The target, a MarR-family DNA-binding transcriptional regulator from Bacillales: MEEETDLFELIHSAEAVTNEMLIRWTKAFDRNIGVSPVLVLSELSHRGPQPQSVLAAKLGYTAAAITNIAGKLVREGLAERRANEQDRRHVLLAITDKGQEVLKAAHQTGTDLRIRMFSALTKEEVEQYIAINRKLLDTLTAGDEQREERS

The starting design, a 65-residue minibinder: MTEAERFKADVKRRLGRIFGDPDASLEQLLERVGHFLYLFFGADEDDEVVTAFWLSLKNGILNLN

In silico complex, binder last:
């Protein structure tokens, strides 16, 4: 990167694309559920039933936010609360079959948008994008490991 | 207020509205963007392209100025 202005423009453009993806996904999915509840469903589908406090920590939600999300999911029949045999103070939140169907629709909406967006790029442009991101990832992660060892 | 600080504040406000959590920190909101990108763009759970894009975006925004 030659100048800080170019770096700022790069970051700004990446943020703009991401923001548009969020807006378009929300509009296309149109289930009146929102992005946050779908992210919770995804975590439940991948990792299974778990307490709300664990979900909040993993996904970076406040206690109030996860409580509201869990309530919405249970009200809509997308998740259910189950007894925790090991700790009755921490009820588990689990995805339902209806929740799995909603999550599948959310994935399909994302896939359709991804296909549409990447159709604007040539194969060479996609390959360059992958290579650039791989280089950035290697740089960012290698520096963190070396800094940790030196302290 | 610098241009970078104004940009970060704008990003925080927009993401807080989208995720329905106006009190979340910018870092918390960017973590949610990462989860969304895996759901939206991930070919599988270890998609290197999504991972690289996400980390560069998050660190790029957080470390401006």

The site was a mostly helical, largely hydrophobic surface. Binder helix 1 ran along the target's Phe8, Glu15 and Leu22, helix 2 lay against its Met21, Trp25, Leu39 and His107, and helix 3 met the stretch from Tyr129 to Leu137. All structures and outcomes here were computed, not measured.

Valine in place of Ala52, on helix 3, made a stronger predicted binder. Alanine had touched the target's Asn133 and Leu137, whereas valine rested on Asn133 and Arg134, probably filling the space against that helix better. This variant became the parent.

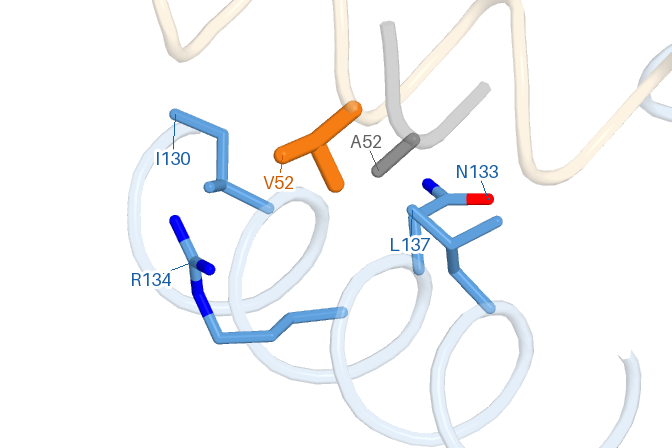
Valine (new, orange) in place of Ala52 (old, gray), with the target's Asn133, Arg134 and Leu137 in blue. The close-ups each come from a single predicted structure, whose polar contacts are dashed; the description keeps to bonds found in a majority of the models.

With tyrosine in place of Leu39 on helix 2 and isoleucine in place of Glu48 on helix 3, predicted affinity fell sharply. Leucine had nestled among the target's Trp25, Val38 and His107, but tyrosine turned toward Ser42 and His46 and hydrogen-bonded to Glu43. Isoleucine gave up a salt bridge to target Arg134, so either substitution could have been responsible.

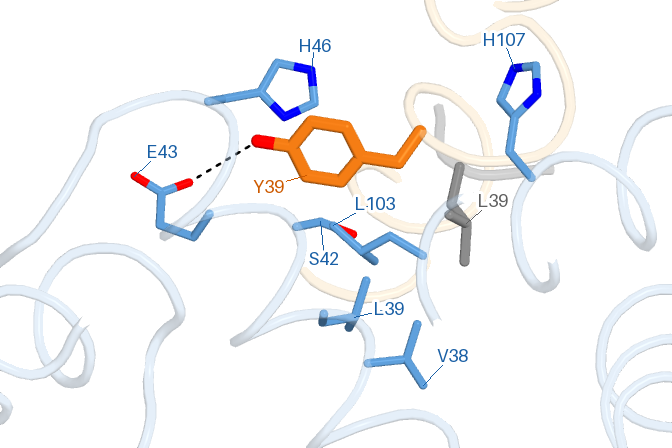
Tyrosine in place of Leu39, with the target's Ser42, Glu43 and His46.

Phenylalanine in place of Leu39 was predicted to perform on par with the parent. The ring kept leucine's partners and added the target's Leu39, Leu103 and Ala106, while binder His35 lost touch with target Leu39. The pocket apparently accepted a larger hydrophobe without rewarding it, and leucine stayed.

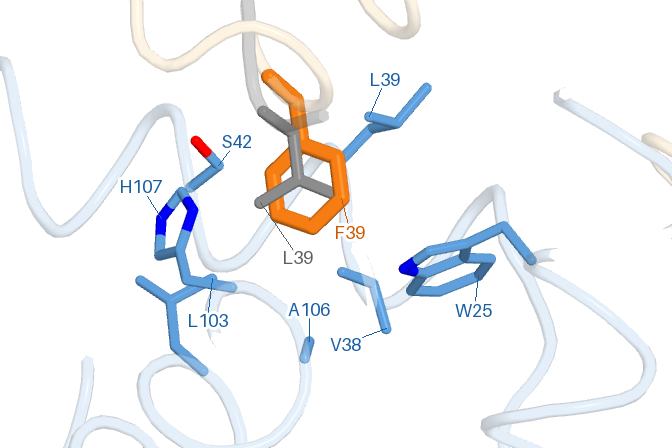
Phenylalanine in place of Leu39, with the target's Trp25, Val38 and Leu103.

Asparagine in place of Asp21, in the loop after helix 1, left an equally good binder in the model and was not kept. Both side chains only grazed the target's Tyr61, Thr62 and Ala65, so the charge seemed to matter little.

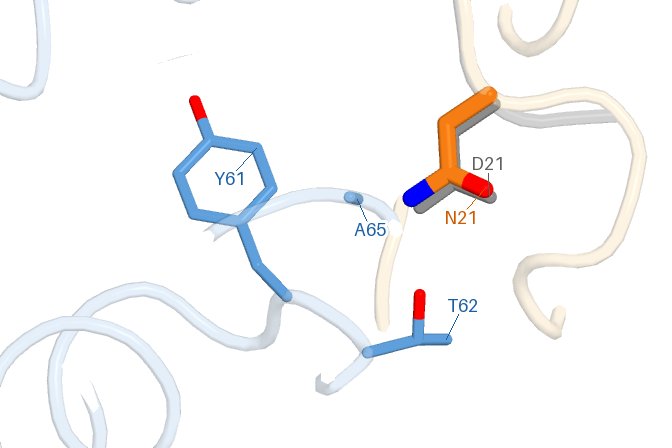
Asparagine in place of Asp21, with the target's Tyr61, Thr62 and Ala65.

With asparagine in place of Leu39 and leucine in place of Phe40, computed affinity went down. Asparagine traded hydrophobic packing for a backbone hydrogen bond to target His107. Leu40 held the target's Trp25 and reached Val38 and Ala106, but lost the ring's contacts with Met21, Gly110, Leu113 and Arg114. A new salt bridge from binder Asp47 to target Arg114 evidently did not compensate.

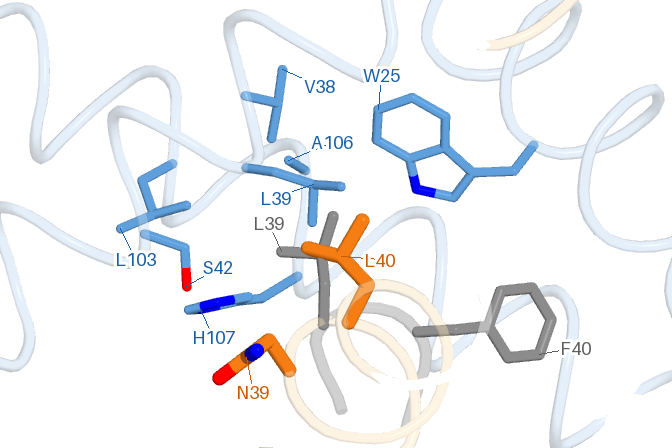
Asparagine and leucine in place of Leu39 and Phe40, with the target's Trp25, Val38 and His107.

Phenylalanine in place of Val52 was predicted to perform far worse than the parent. The side chain left the target's Asn133 and Arg134 for Leu136, Leu137 and Leu140. Leucines usually suit an aromatic ring, but here they seemed a poor exchange for valine's contacts.

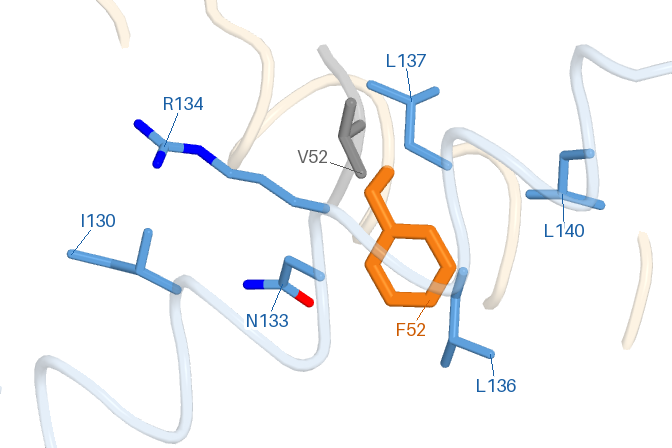
Phenylalanine in place of Val52, with the target's Asn133, Leu136, Leu137 and Leu140.

Threonine in place of Leu39 made a much weaker predicted binder. It touched target Leu39 and made a backbone hydrogen bond to His107, but lost Trp25 and Val38, probably being too short and polar for that pocket. The binder's neighbouring Phe40 also slipped off the target's Met21, Gly110 and Leu113.

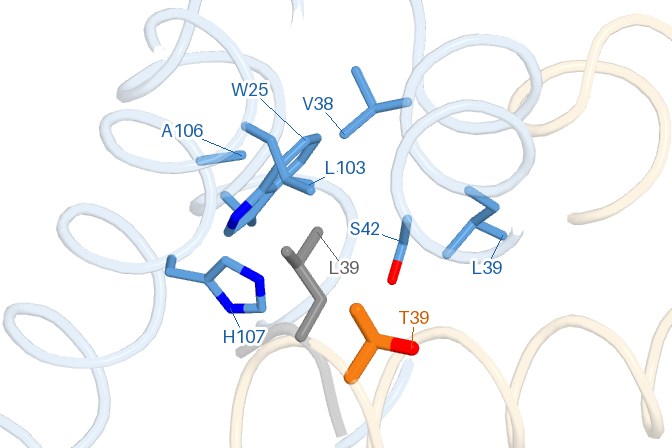
Threonine in place of Leu39, with the target's Trp25, Val38 and His107.

With proline in place of Phe7 on helix 1 and valine in place of Arg32 on helix 2, expected affinity dropped. Phenylalanine had covered the target's His12 and Glu15, while proline, which also tends to disturb helices, found no lasting partner. Valine stayed against target Tyr61 but could not reproduce arginine's hydrogen bond to the Gly60 backbone. The two costs could not be separated.

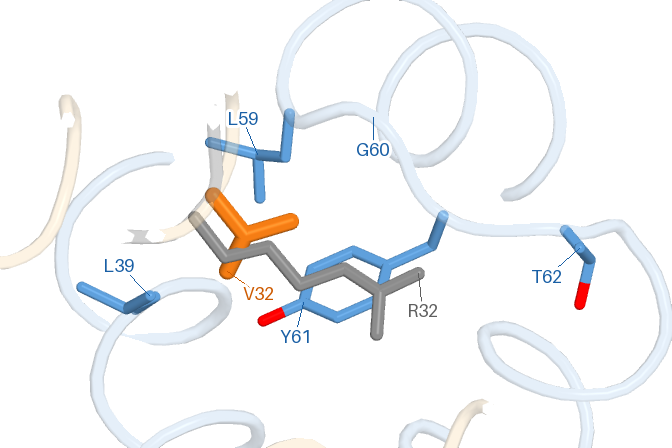
Valine in place of Arg32, with the target's Gly60 and Tyr61.

Tryptophan in place of Gly60, on helix 3, performed worse than the parent in the model. Glycine had only brushed the target's Ile11 and Leu140, whereas the indole lay against Leu10 and Ile11. That added packing offered no explanation for the decline.

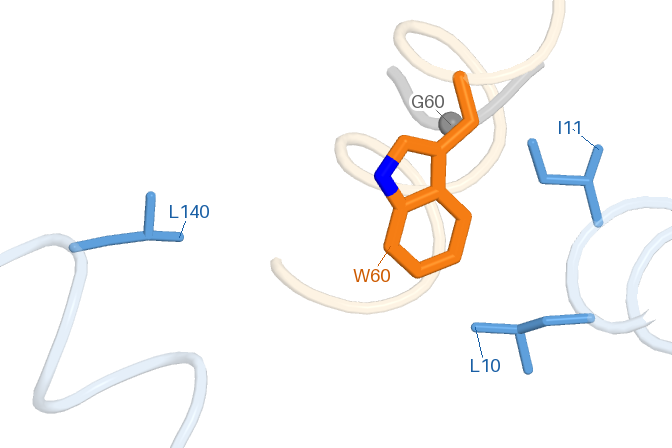
Tryptophan in place of Gly60, with the target's Leu10, Ile11 and Leu140.

Tryptophan in place of Val52 left predicted binding about as strong, and valine stayed. Like phenylalanine, it reached the target's Leu136, Leu137 and Leu140, but it also held on to Asn133. That contact, more than size, may have distinguished the two rings.

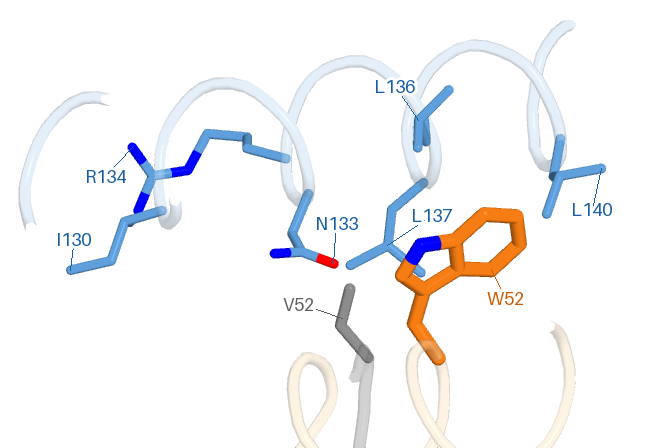
Tryptophan in place of Val52, with the target's Asn133, Leu136, Leu137 and Leu140.

With methionine in place of Phe19, on helix 1, predicted affinity fell steeply. Methionine kept the target's Val35 and the backbone hydrogen bond to Ser36, but lost Leu22 and Leu39, suggesting that a flexible chain could not span this patch as the broad ring had. Binder Arg14 also lost its hydrogen bond to target Asn19.

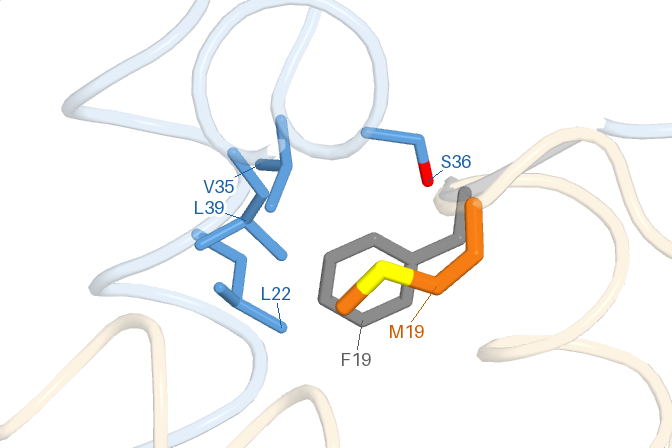
Methionine in place of Phe19, with the target's Leu22, Val35, Ser36 and Leu39.

A helix 3 variant with aspartate in place of Glu48 and tryptophan in place of Leu55 was predicted to trail the parent. The shorter acid touched target Leu137 and no longer formed a salt bridge with Arg134, while position 55 moved from target Leu137 to Leu140. The lost bridge was a plausible cause, though not isolated.

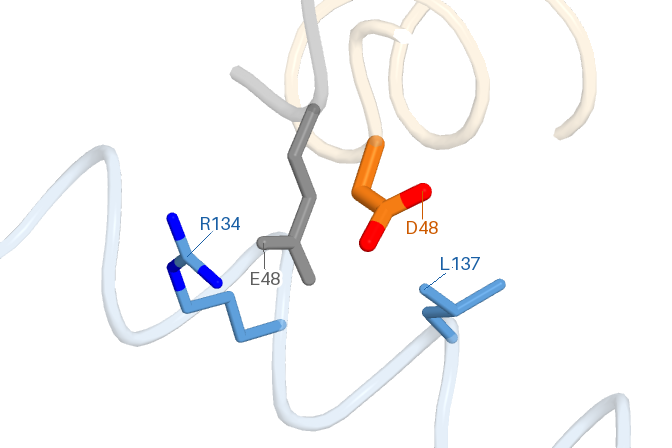
Aspartate in place of Glu48, with the target's Arg134 and Leu137.

Histidine in place of Phe36, on helix 2, made a weaker binder in the model. Phenylalanine had sat among the target's Met21, Leu22, Trp25 and Val35, and histidine kept only Leu22 and Trp25. A smaller, more polar ring presumably suited this greasy hollow less well.

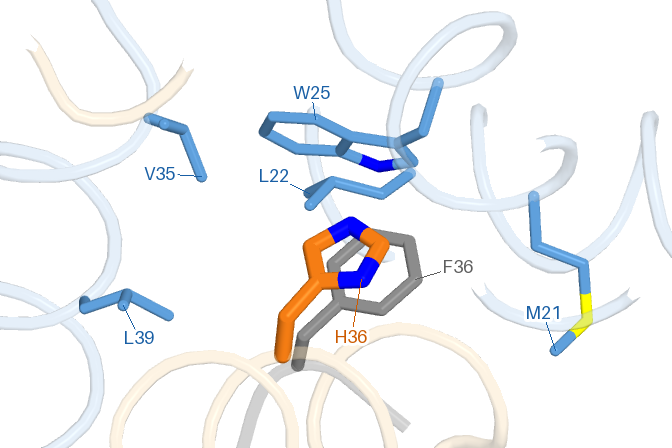
Histidine in place of Phe36, with the target's Met21, Leu22, Trp25 and Val35.

With isoleucine in place of Phe36, computed affinity went far down. It met the target's Leu22, Val35 and Leu39 but missed Met21 and Trp25, and binder Phe40 lost its packing against target Arg114. Hydrophobicity alone was apparently not enough without phenylalanine's shape and reach.

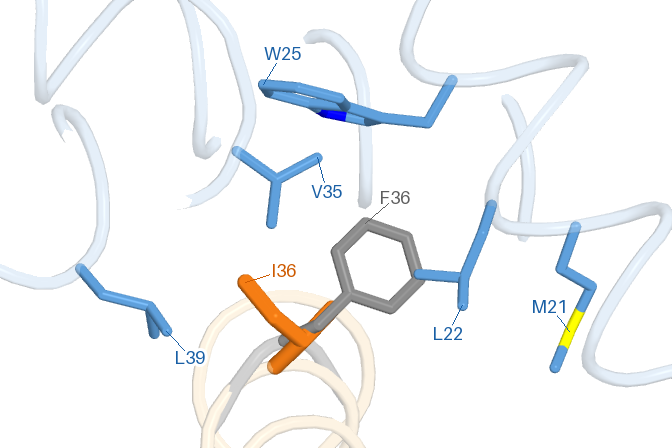
Isoleucine in place of Phe36, with the target's Met21, Leu22, Trp25 and Val35.

Isoleucine in place of Val52, together with leucine in place of Asn59 on the same helix, was predicted to match the parent. Isoleucine kept the target's Asn133 and exchanged Arg134 for Leu137, while position 59 leaned on target Leu140 as before. Neither was carried forward.

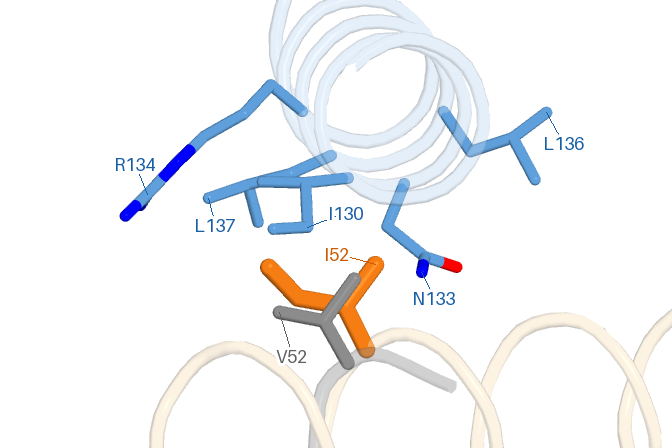
Isoleucine in place of Val52, with the target's Asn133, Arg134 and Leu137.

Proline in place of Leu39, with leucine in place of Ile61 on helix 3, left a far weaker predicted binder. Proline merely skimmed the target's Ser42 and His107 and may have distorted helix 2, since binder Phe36 and Phe40 both lost target Met21. Position 61 shifted from target Glu15 to Ile11, with an unknown share in the result.

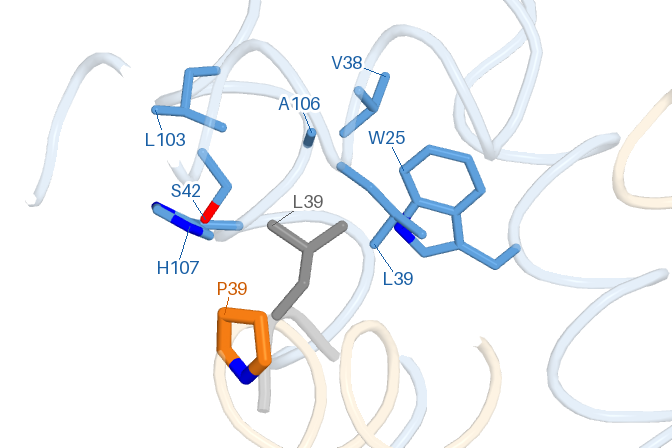
Proline in place of Leu39, with the target's Trp25, Val38, Ser42 and His107.

With glutamine in place of Arg32 and glutamate in place of Gly42, in the loop after helix 2, predicted affinity went up. Glutamine preserved the hydrogen bond to the target's Gly60 backbone and the packing against Tyr61. Where glycine had scarcely reached target Arg114, glutamate formed a salt bridge with it, hydrogen-bonded to Thr111 and rested against His107. Those contacts offered a plausible explanation, but neither substitution was tested alone. Both entered the parent.

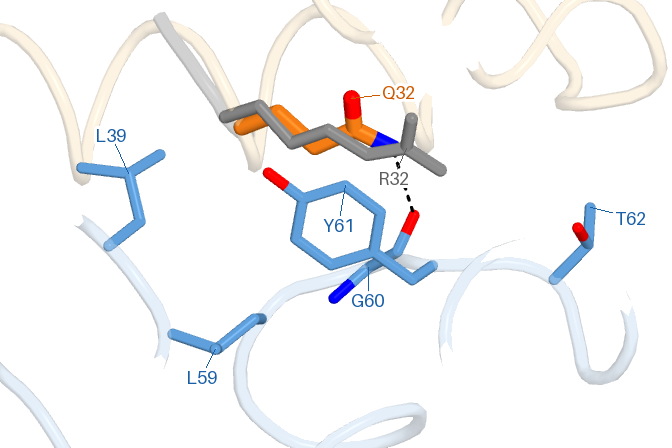
Glutamine in place of Arg32, with the target's Gly60 and Tyr61.

Serine in place of Phe36, with lysine in place of Ser56 on helix 3, was predicted to perform worse than this new parent. The small serine left the hydrophobic hollow almost untouched. Lysine gave up a hydrogen bond to target Asn133 and packing against Leu137, and binder Glu42 lost its bond to target Thr111. The contacts did not explain why the drop was milder than with isoleucine at position 36.

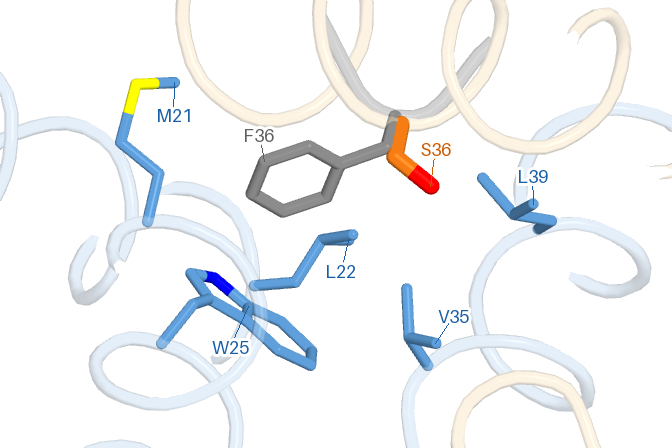
Serine in place of Phe36, with the target's Leu22, Val35 and Leu39.

The best design carried Gln32, Glu42 and Val52, and was predicted to bind far better than the start, with a confidently modelled interface: MTEAERFKADVKRRLGRIFGDPDASLEQLLEQVGHFLYLFFEADEDDEVVTVFWLSLKNGILNLN

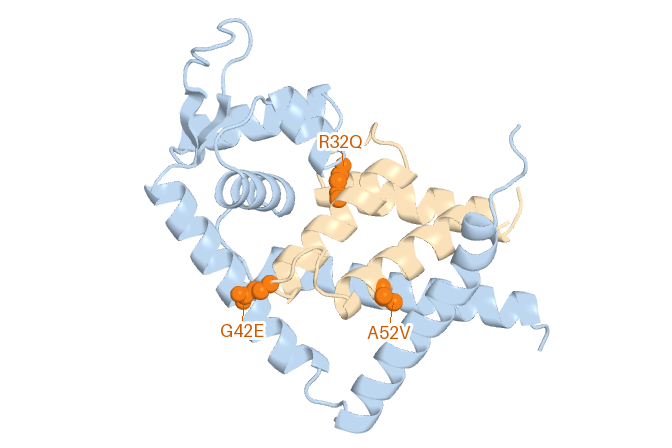
The final complex, with the target pale blue, the binder pale orange and the substituted side chains as orange spheres.

Overall, the predictions favored a hydrophobic core on the binder: phenylalanine at 19 over the target's Leu22, Val35 and Leu39, phenylalanine at 36 reaching its Met21 and Trp25, and leucine or phenylalanine at 39 against its Trp25 and Val38. Binder Phe40 belonged to this cluster too, though it was never changed alone. At 52 they preferred valine to alanine and tolerated larger residues that stayed on target Asn133.

Around that core, on the evidence of paired substitutions only, they favored glutamates at binder positions 42 and 48 facing the target's Arg114 and Arg134, and hydrogen-bonding side chains at 32 and 56 for its Gly60 backbone and Asn133. They disfavored smaller or more polar residues in the core, variants with proline in the contact helices, phenylalanine at 52 and tryptophan at 60.